Client: What surface does this minibinder cover on its target, a DUF7716 domain-containing protein from Bacillota?

Target: MEKLMVLRDILNNIEQFEWSDDLFLPEDETWSLDTKGAVLPDDIDDMENDSDEIPKFAKEHNLKYVLGIDSVRGIISNISDQKASCTDNDLFEAFLYYYDNDAFLVIE

Starting binder: GPKREYLAYKFKDKDGNLIKLEFAFLKDGELVRIKVIIFKKGSPEPPPSVKFPNGKELLEELEEYLPPKMIDLLKNKTDEEIMEALR

The two are predicted to dock like this:
């Protein structure tokens, strides 16, 4: 069942989603850990070699494509390898950095 | 607002694998990344990244799956621009 979830919970539970799922967040707002978005499956609608970039649930809730869960898993894994016991803000900062730069955040 | 926007297209090949193309654009519409991923259904392993040496090979493999607007976008880029966008 598709549903809205708080970004903090999505980032903290990223391993519970499928690699092929996609993350959607609200269009036209500044995101925060309290932002509500959705993780939506890759299927399926019977799109025989045709892709649909915006699922109905995302359209209905004014969400836009953000990143694939494969990328978000990589982001969380990367920052966790650099810092033991990441806080919610550590995860969020790593996520925003990747989104804005297409590159992993490096902590010095 | 965010410095980049992303688009993704997903489709199934003739073997039933899920192919995902993710494009990243700057705010002015400049294409700066293309990521091609193959997901095997039900696989617990992370998907491998697919590498293409240039835009011509990417189009040869994927053109039949791409929407016309994306084909036009890729054909309007130089090979150097496509290579810089590929991972």
């Amino acid at each position: 069942m598709e549903k809205l979830m708080v970004l903090r919970d999505i980032l903290n539970n990223i391993e519970q989603f499928e690699w092929s799922d996609d993350l959607f967040l609200p269009e036209d707002e500044t995101w925060s850990l309290d932002t509500k978005g959705a993780v939506l499956p890759d299927d399926i609608d019977d799109m025989e070699n045709d892709s649909d970039e915006i699922p109905k649930f995302a359209k209905e809730h004014n969400l836009k494509y953000v990143l694939g869960i494969d990328s978000v898993r990589g982001i969380i894994s990367n920052i966790s390898d650099q810092k033991a016991s990441c806080t919610d803000n550590d995860l969020f900062e790593a996520f925003l950095y990747y989104y804005d730069n297409d590159a992993f955040l490096v902590i010095e | 607002g965010p410095k980049r926007e992303y688009l993704a297209y997903k489709f199934k090949d003739k073997d039933g694998n899920l192919i995902k193309l993710e494009f990243a654009f700057l705010k002015d519409g400049e294409l700066v990344r293309i990521k091609v991923i193959i997901f095997k259904k039900g696989s617990p392993e992370p998907p491998p990244s697919v590498k293409f040496p240039n835009g011509k090979e990417l189009l040869e493999e994927l053109e039949e799956y791409l929407p016309p607007k994306m084909i036009d976008l890729l054909k309007n880029k130089t090979d150097e621009e496509i290579m810089e966008a590929l991972r």

Consultant: An acidic face with exposed aromatic side chains. The binder's strands lie over target Y65, L67 and Y99, its lysines and an arginine pair with target D22, D70 and D102, and a proline-rich loop meets target W19. All structures and outcomes here are computed predictions, not assay results. Each mutant is compared with the template, the best design so far.

Client: Is binder edit A8E favourable for binding?

Consultant: No, it is predicted to be unfavourable. On the first strand, glutamate rests against target Y65 as alanine does, but brings negative charge near target D22. Binder K12 gains contact with target I44, while binder K20 loses target Y65 and binder E22 loses its hydrogen bond to target G68. In this setting, the charge may unsettle its neighbours.

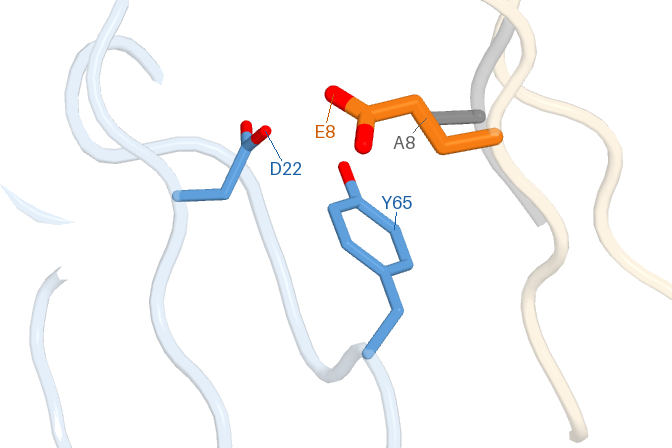
Binder edit A8E beside target D22 and Y65, with the old side chain gray, the new one orange and target residues blue. Throughout, dashed lines are the polar contacts of just the one model drawn; the discussion ignores those that don't recur across predictions.

Client: After P47W, does the binder attach better?

Consultant: No, about as before in the prediction. The loop proline lies against target W19, while tryptophan finds no lasting contact, suggesting that this proline's contribution is dispensable.

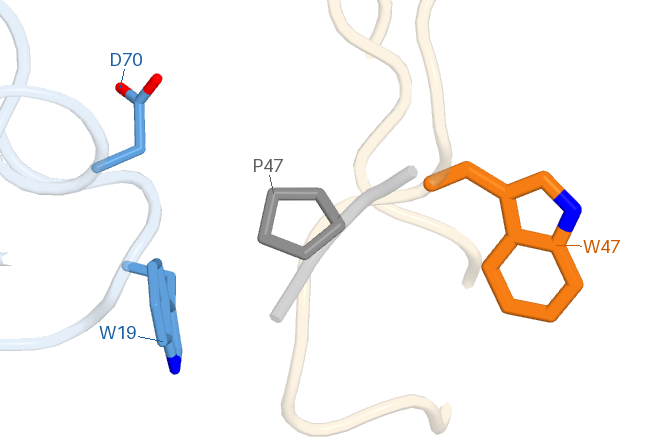
Binder edit P47W with target W19 and D70.

Client: Tell me whether S49T affects binding.

Consultant: It seems to: predicted binding improves, and this mutant becomes the template. Neither side chain, on the fourth strand, holds a target contact. Elsewhere, binder K12 meets target I44, and the backbone of binder P44 hydrogen-bonds to target W19. Threonine's branched side chain suits strands, so it may help indirectly by steadying the sheet.

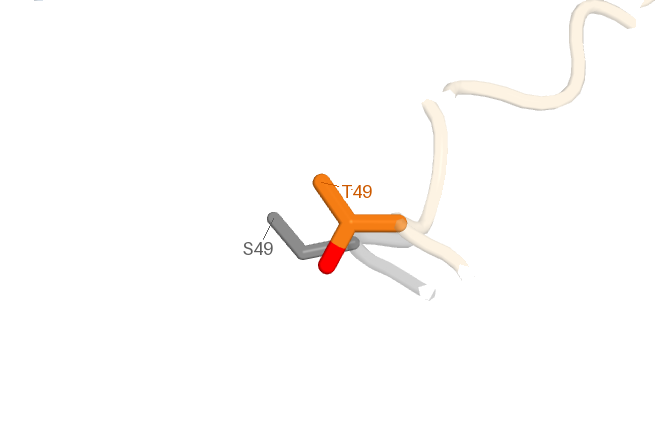
Binder edit S49T, with no target residue close enough to draw.

Client: What's the effect of R4F?

Consultant: Negative, as modelled. On the first strand, arginine hydrogen-bonds to the backbone of target D100. Phenylalanine lies against target D100, N101 and D102, but its ring cannot donate that bond. New hydrogen bonds from binder K3 to target D100 and binder Y6 to target D102 apparently don't compensate.

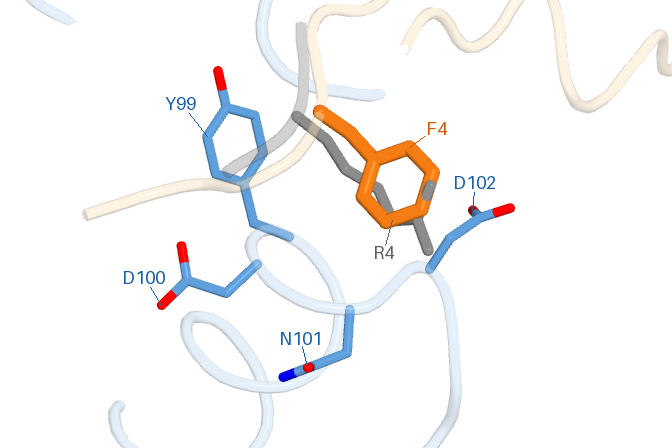
Binder edit R4F with target Y99, D100, N101 and D102.

Client: Is R4K predicted to improve on the template?

Consultant: No, a step backward. Lysine bonds to the backbone of target N101 instead of D100, and gives up arginine's packing against target N101 and D102. Charge alone seems insufficient: both replacements lack arginine's flat, hydrogen-bonding tip.

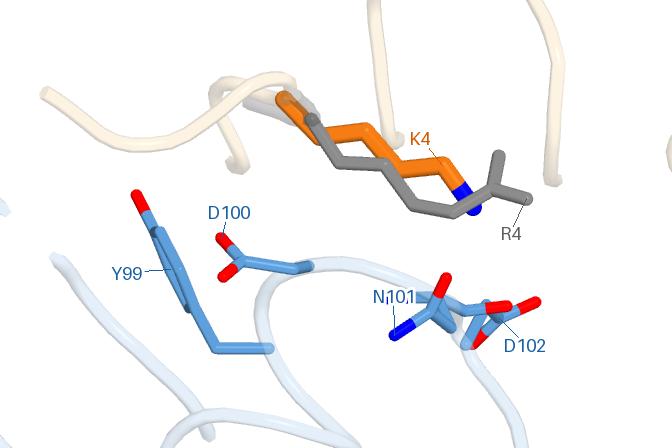
Binder edit R4K with target Y99, D100, N101 and D102.

Client: Is K10L a favourable change?

Consultant: No, the prediction is strongly unfavourable. This first-strand lysine forms salt bridges with target D22 and D42, whereas leucine only sits against target D42 and I44. Binder L18 also loses target D42, and binder P44 its bond to target W19. Hydrophobic contact is probably a poor substitute for charge pairing in this acidic patch.

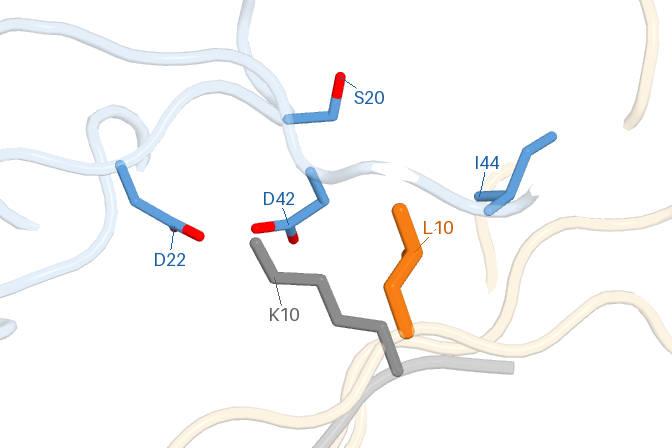
Binder edit K10L with target S20, D22, D42 and I44.

Client: Does the binder attach better after E22S?

Consultant: No, it is expected to attach less well. From the second strand, glutamate lies against target Y65 and hydrogen-bonds to it and to the backbone of target G68. Serine only grazes that tyrosine and is probably too short. Binder K35 also loses its salt bridge to target D70.

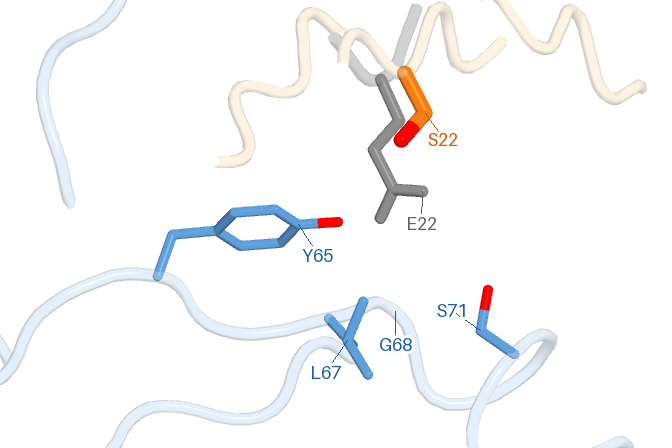
Binder edit E22S with target Y65, L67, G68 and S71.

Client: Does Y6R affect binding?

Consultant: It doesn't appear to in the prediction. On the first strand, arginine keeps tyrosine's packing against target Y65, L67 and Y99 and its bond to the Y99 backbone. It loses the bond to target Y98, but both it and binder R4 form salt bridges with target D102, the latter in place of packing. The changes may cancel out, and the template keeps tyrosine.

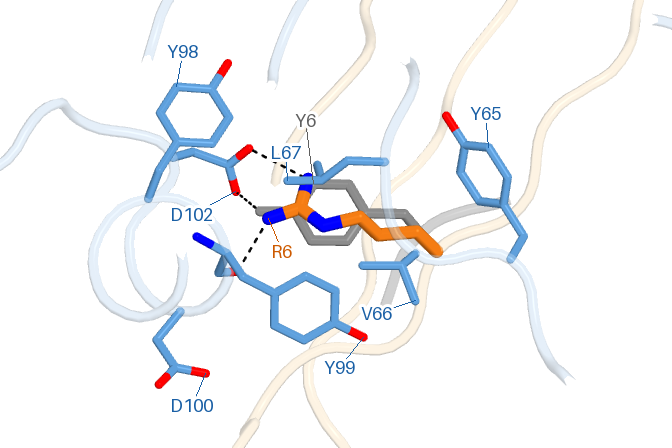
Binder edit Y6R with target Y65, L67, Y98, Y99 and D102.

Client: What does A8S do to binding?

Consultant: Neutral, as computed. Serine sits against target Y65 much as alanine does, presumably because it is also small and uncharged. Binder K12 loses contact with target I44 at no evident cost.

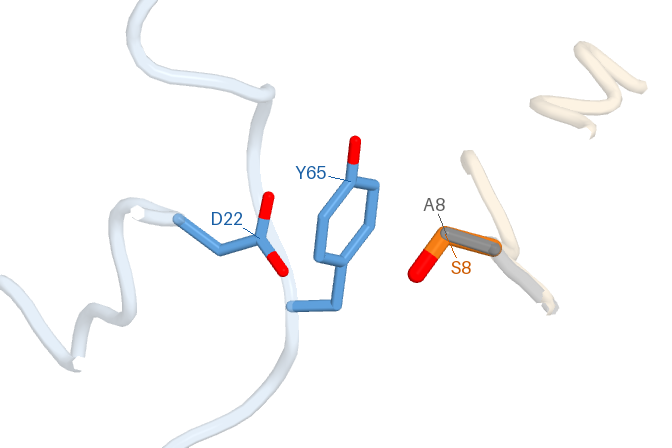
Binder edit A8S with target D22 and Y65.

Client: Is the L7Y mutant an improvement on the template?

Consultant: No, a predicted step backward. Either residue at this first-strand position only brushes target Y65, so the contacts don't explain the decline.

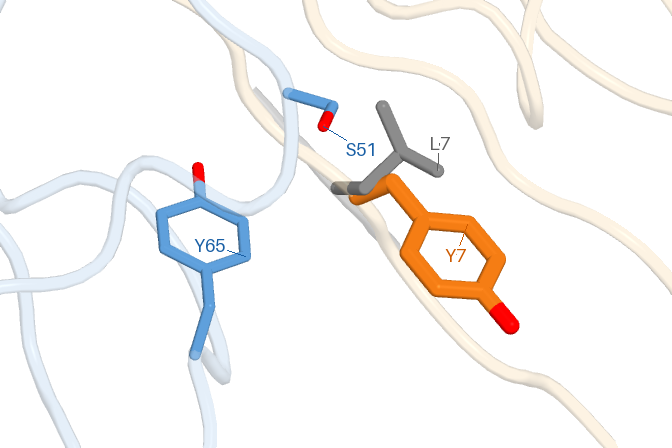
Binder edit L7Y with target S51 and Y65.

Client: Are binder edits F11L, P46D and Y65F favourable together?

Consultant: No, they are predicted to be very unfavourable, and the mutant cannot be placed reliably on the target. In the template, first-strand F11 skims target I44, loop residue P46 rests on target W19, and the binder's own Y65, in its first helix, has no stable target contact. Aspartate may suit this acidic surface poorly, but no single edit can be blamed.

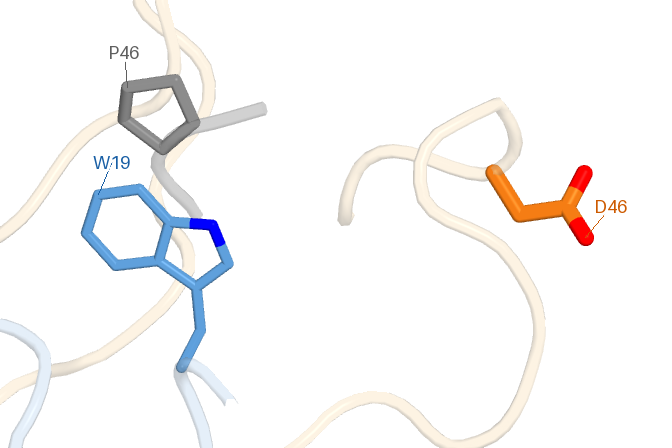
Binder edit P46D near target W19, with the mutant laid onto the template's pose.

Client: With K20A, R33N and P46F, does the binder attach better?

Consultant: No, far less well by prediction, with no dependable bound arrangement. The edits remove second-strand K20, which pairs with target D22 and hydrogen-bonds to target Y65; third-strand R33, which pairs with target D102; and the proline against target W19. Losing positive charges is a plausible cause, though the effects can't be separated.

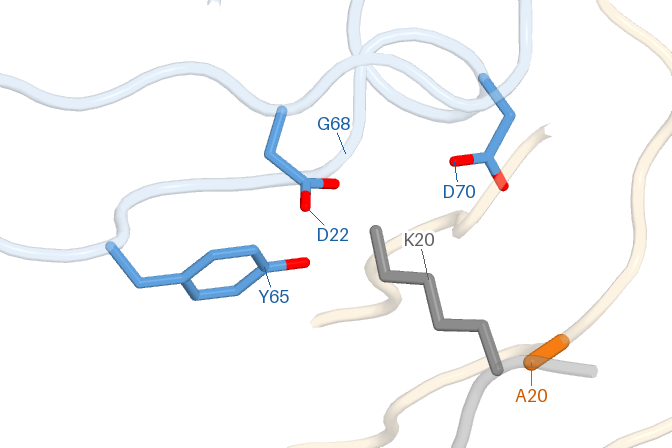
Binder edit K20A near target D22, Y65, G68 and D70, with the mutant laid onto the template's pose.

Client: Tell me whether Y9G, E22M and F39V together affect binding.

Consultant: They seem to: modelled binding weakens greatly, and the binder's placement becomes uncertain. Binder Y9 has no lasting target contact, but glycine could loosen the first strand. Methionine cannot reproduce glutamate's bonds to target Y65 and G68, and valine shrinks a third-strand side chain that covers target W19, S20 and D70. Any of these could contribute.

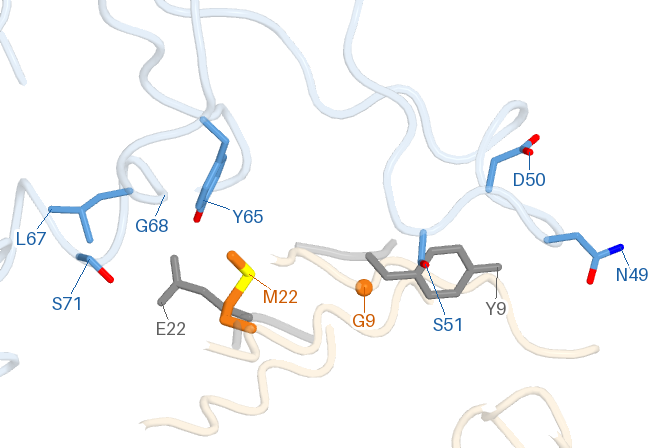
Binder edits E22M and Y9G with target N49, D50, S51, Y65 and G68.

Client: What's the combined effect of A8E, K51I and P68K?

Consultant: Positive, and by a large predicted margin, so this mutant becomes the template. Binder E8 again lies against target Y65, near the like charge of target D22. Binder positions 51, on the fourth strand, and 68, in the second helix, hold no target contact before or after. Binder Y6 gains packing and a hydrogen bond to the backbone at target D102, and binder Y9 bonds to target D50. Meanwhile, binder R33 loses packing against target D102, and binder K35 its salt bridge to target D70.

Since A8E alone is harmful in the starting design, its effect may depend on context or be outweighed here. The other edits might adjust the fold, but neither is tested alone.

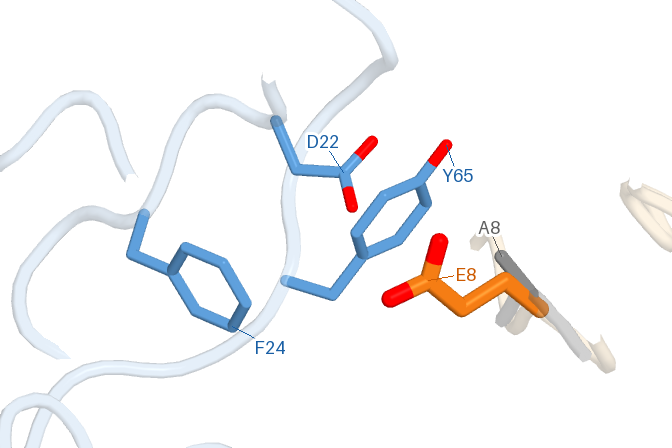
Binder edit A8E with target D22, F24 and Y65.

Client: Is Y6N predicted to improve on this template?

Consultant: No, a large step backward. Asparagine keeps contact with target Y65 and bonds to the backbone of target V66, but gives up target L67, Y98, Y99 and D102. Binder R4 shifts its packing toward target Y99 and D100, and binder K20 stops packing against target Y65. Given that arginine is tolerated in the earlier template, position 6 seems to need reach and bulk more than a ring.

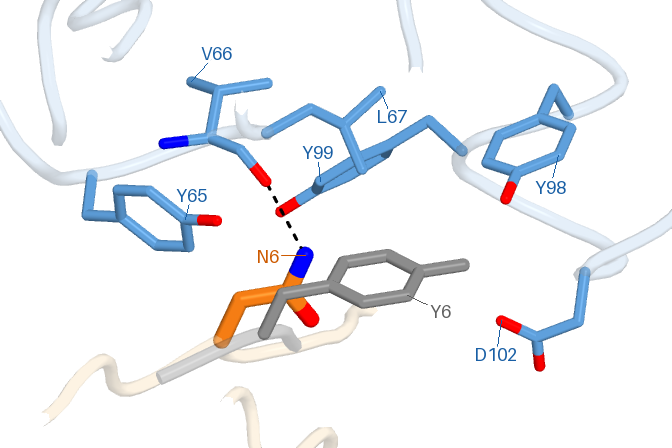
Binder edit Y6N with target Y65, V66, L67, Y98, Y99 and D102.

Client: Is G1H a favourable change?

Consultant: Neutral in the prediction, neither favourable nor harmful. Neither residue at the binder's N-terminus keeps contact with the target, and glycine stays.

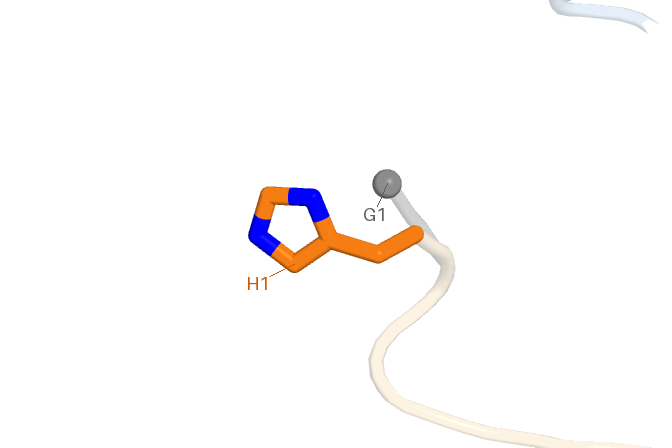
Binder edit G1H, with no target residue close enough to draw.

Client: Which design is best overall?

Consultant: The one carrying A8E, S49T, K51I and P68K: GPKREYLEYKFKDKDGNLIKLEFAFLKDGELVRIKVIIFKKGSPEPPPTVIFPNGKELLEELEEYLPKKMIDLLKNKTDEEIMEALR

It is predicted to bind far better than the start, and its interface is modelled with confidence.

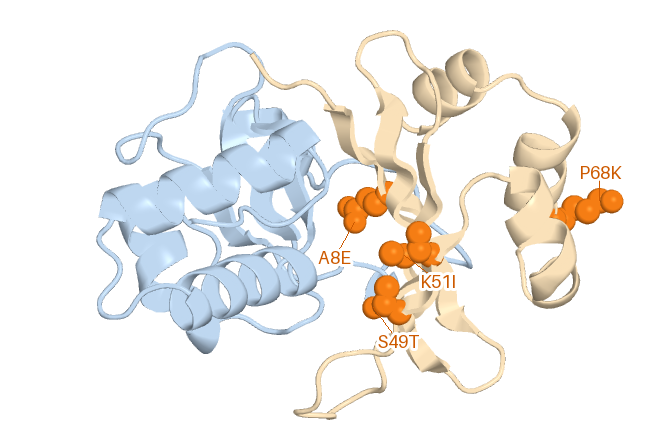
The final complex, with the target pale blue, the binder pale orange and side chains that differ from the start as orange spheres.

Client: What does this target want from a binder?

Consultant: The predictions favour long side chains reaching from a sheet: arginine at binder position 4 for the backbone of target D100, tyrosine or arginine at 6 to span target Y65, L67 and Y99, lysine at 10 for target D22, and glutamate at 22 for target Y65 and G68. Binder K20 and R33 supply further salt bridges, and binder F39 and P46 cover target W19, though their importance is inferred only from contacts and combined edits.

Positions off the interface also count, as threonine at 49 shows, and an edit that fails alone can belong to a better combination. The predictions argue against short side chains at binder positions 6 and 22, lysine or phenylalanine at 4, tyrosine at 7, and trading the positive charge at 10 for a hydrophobic side chain.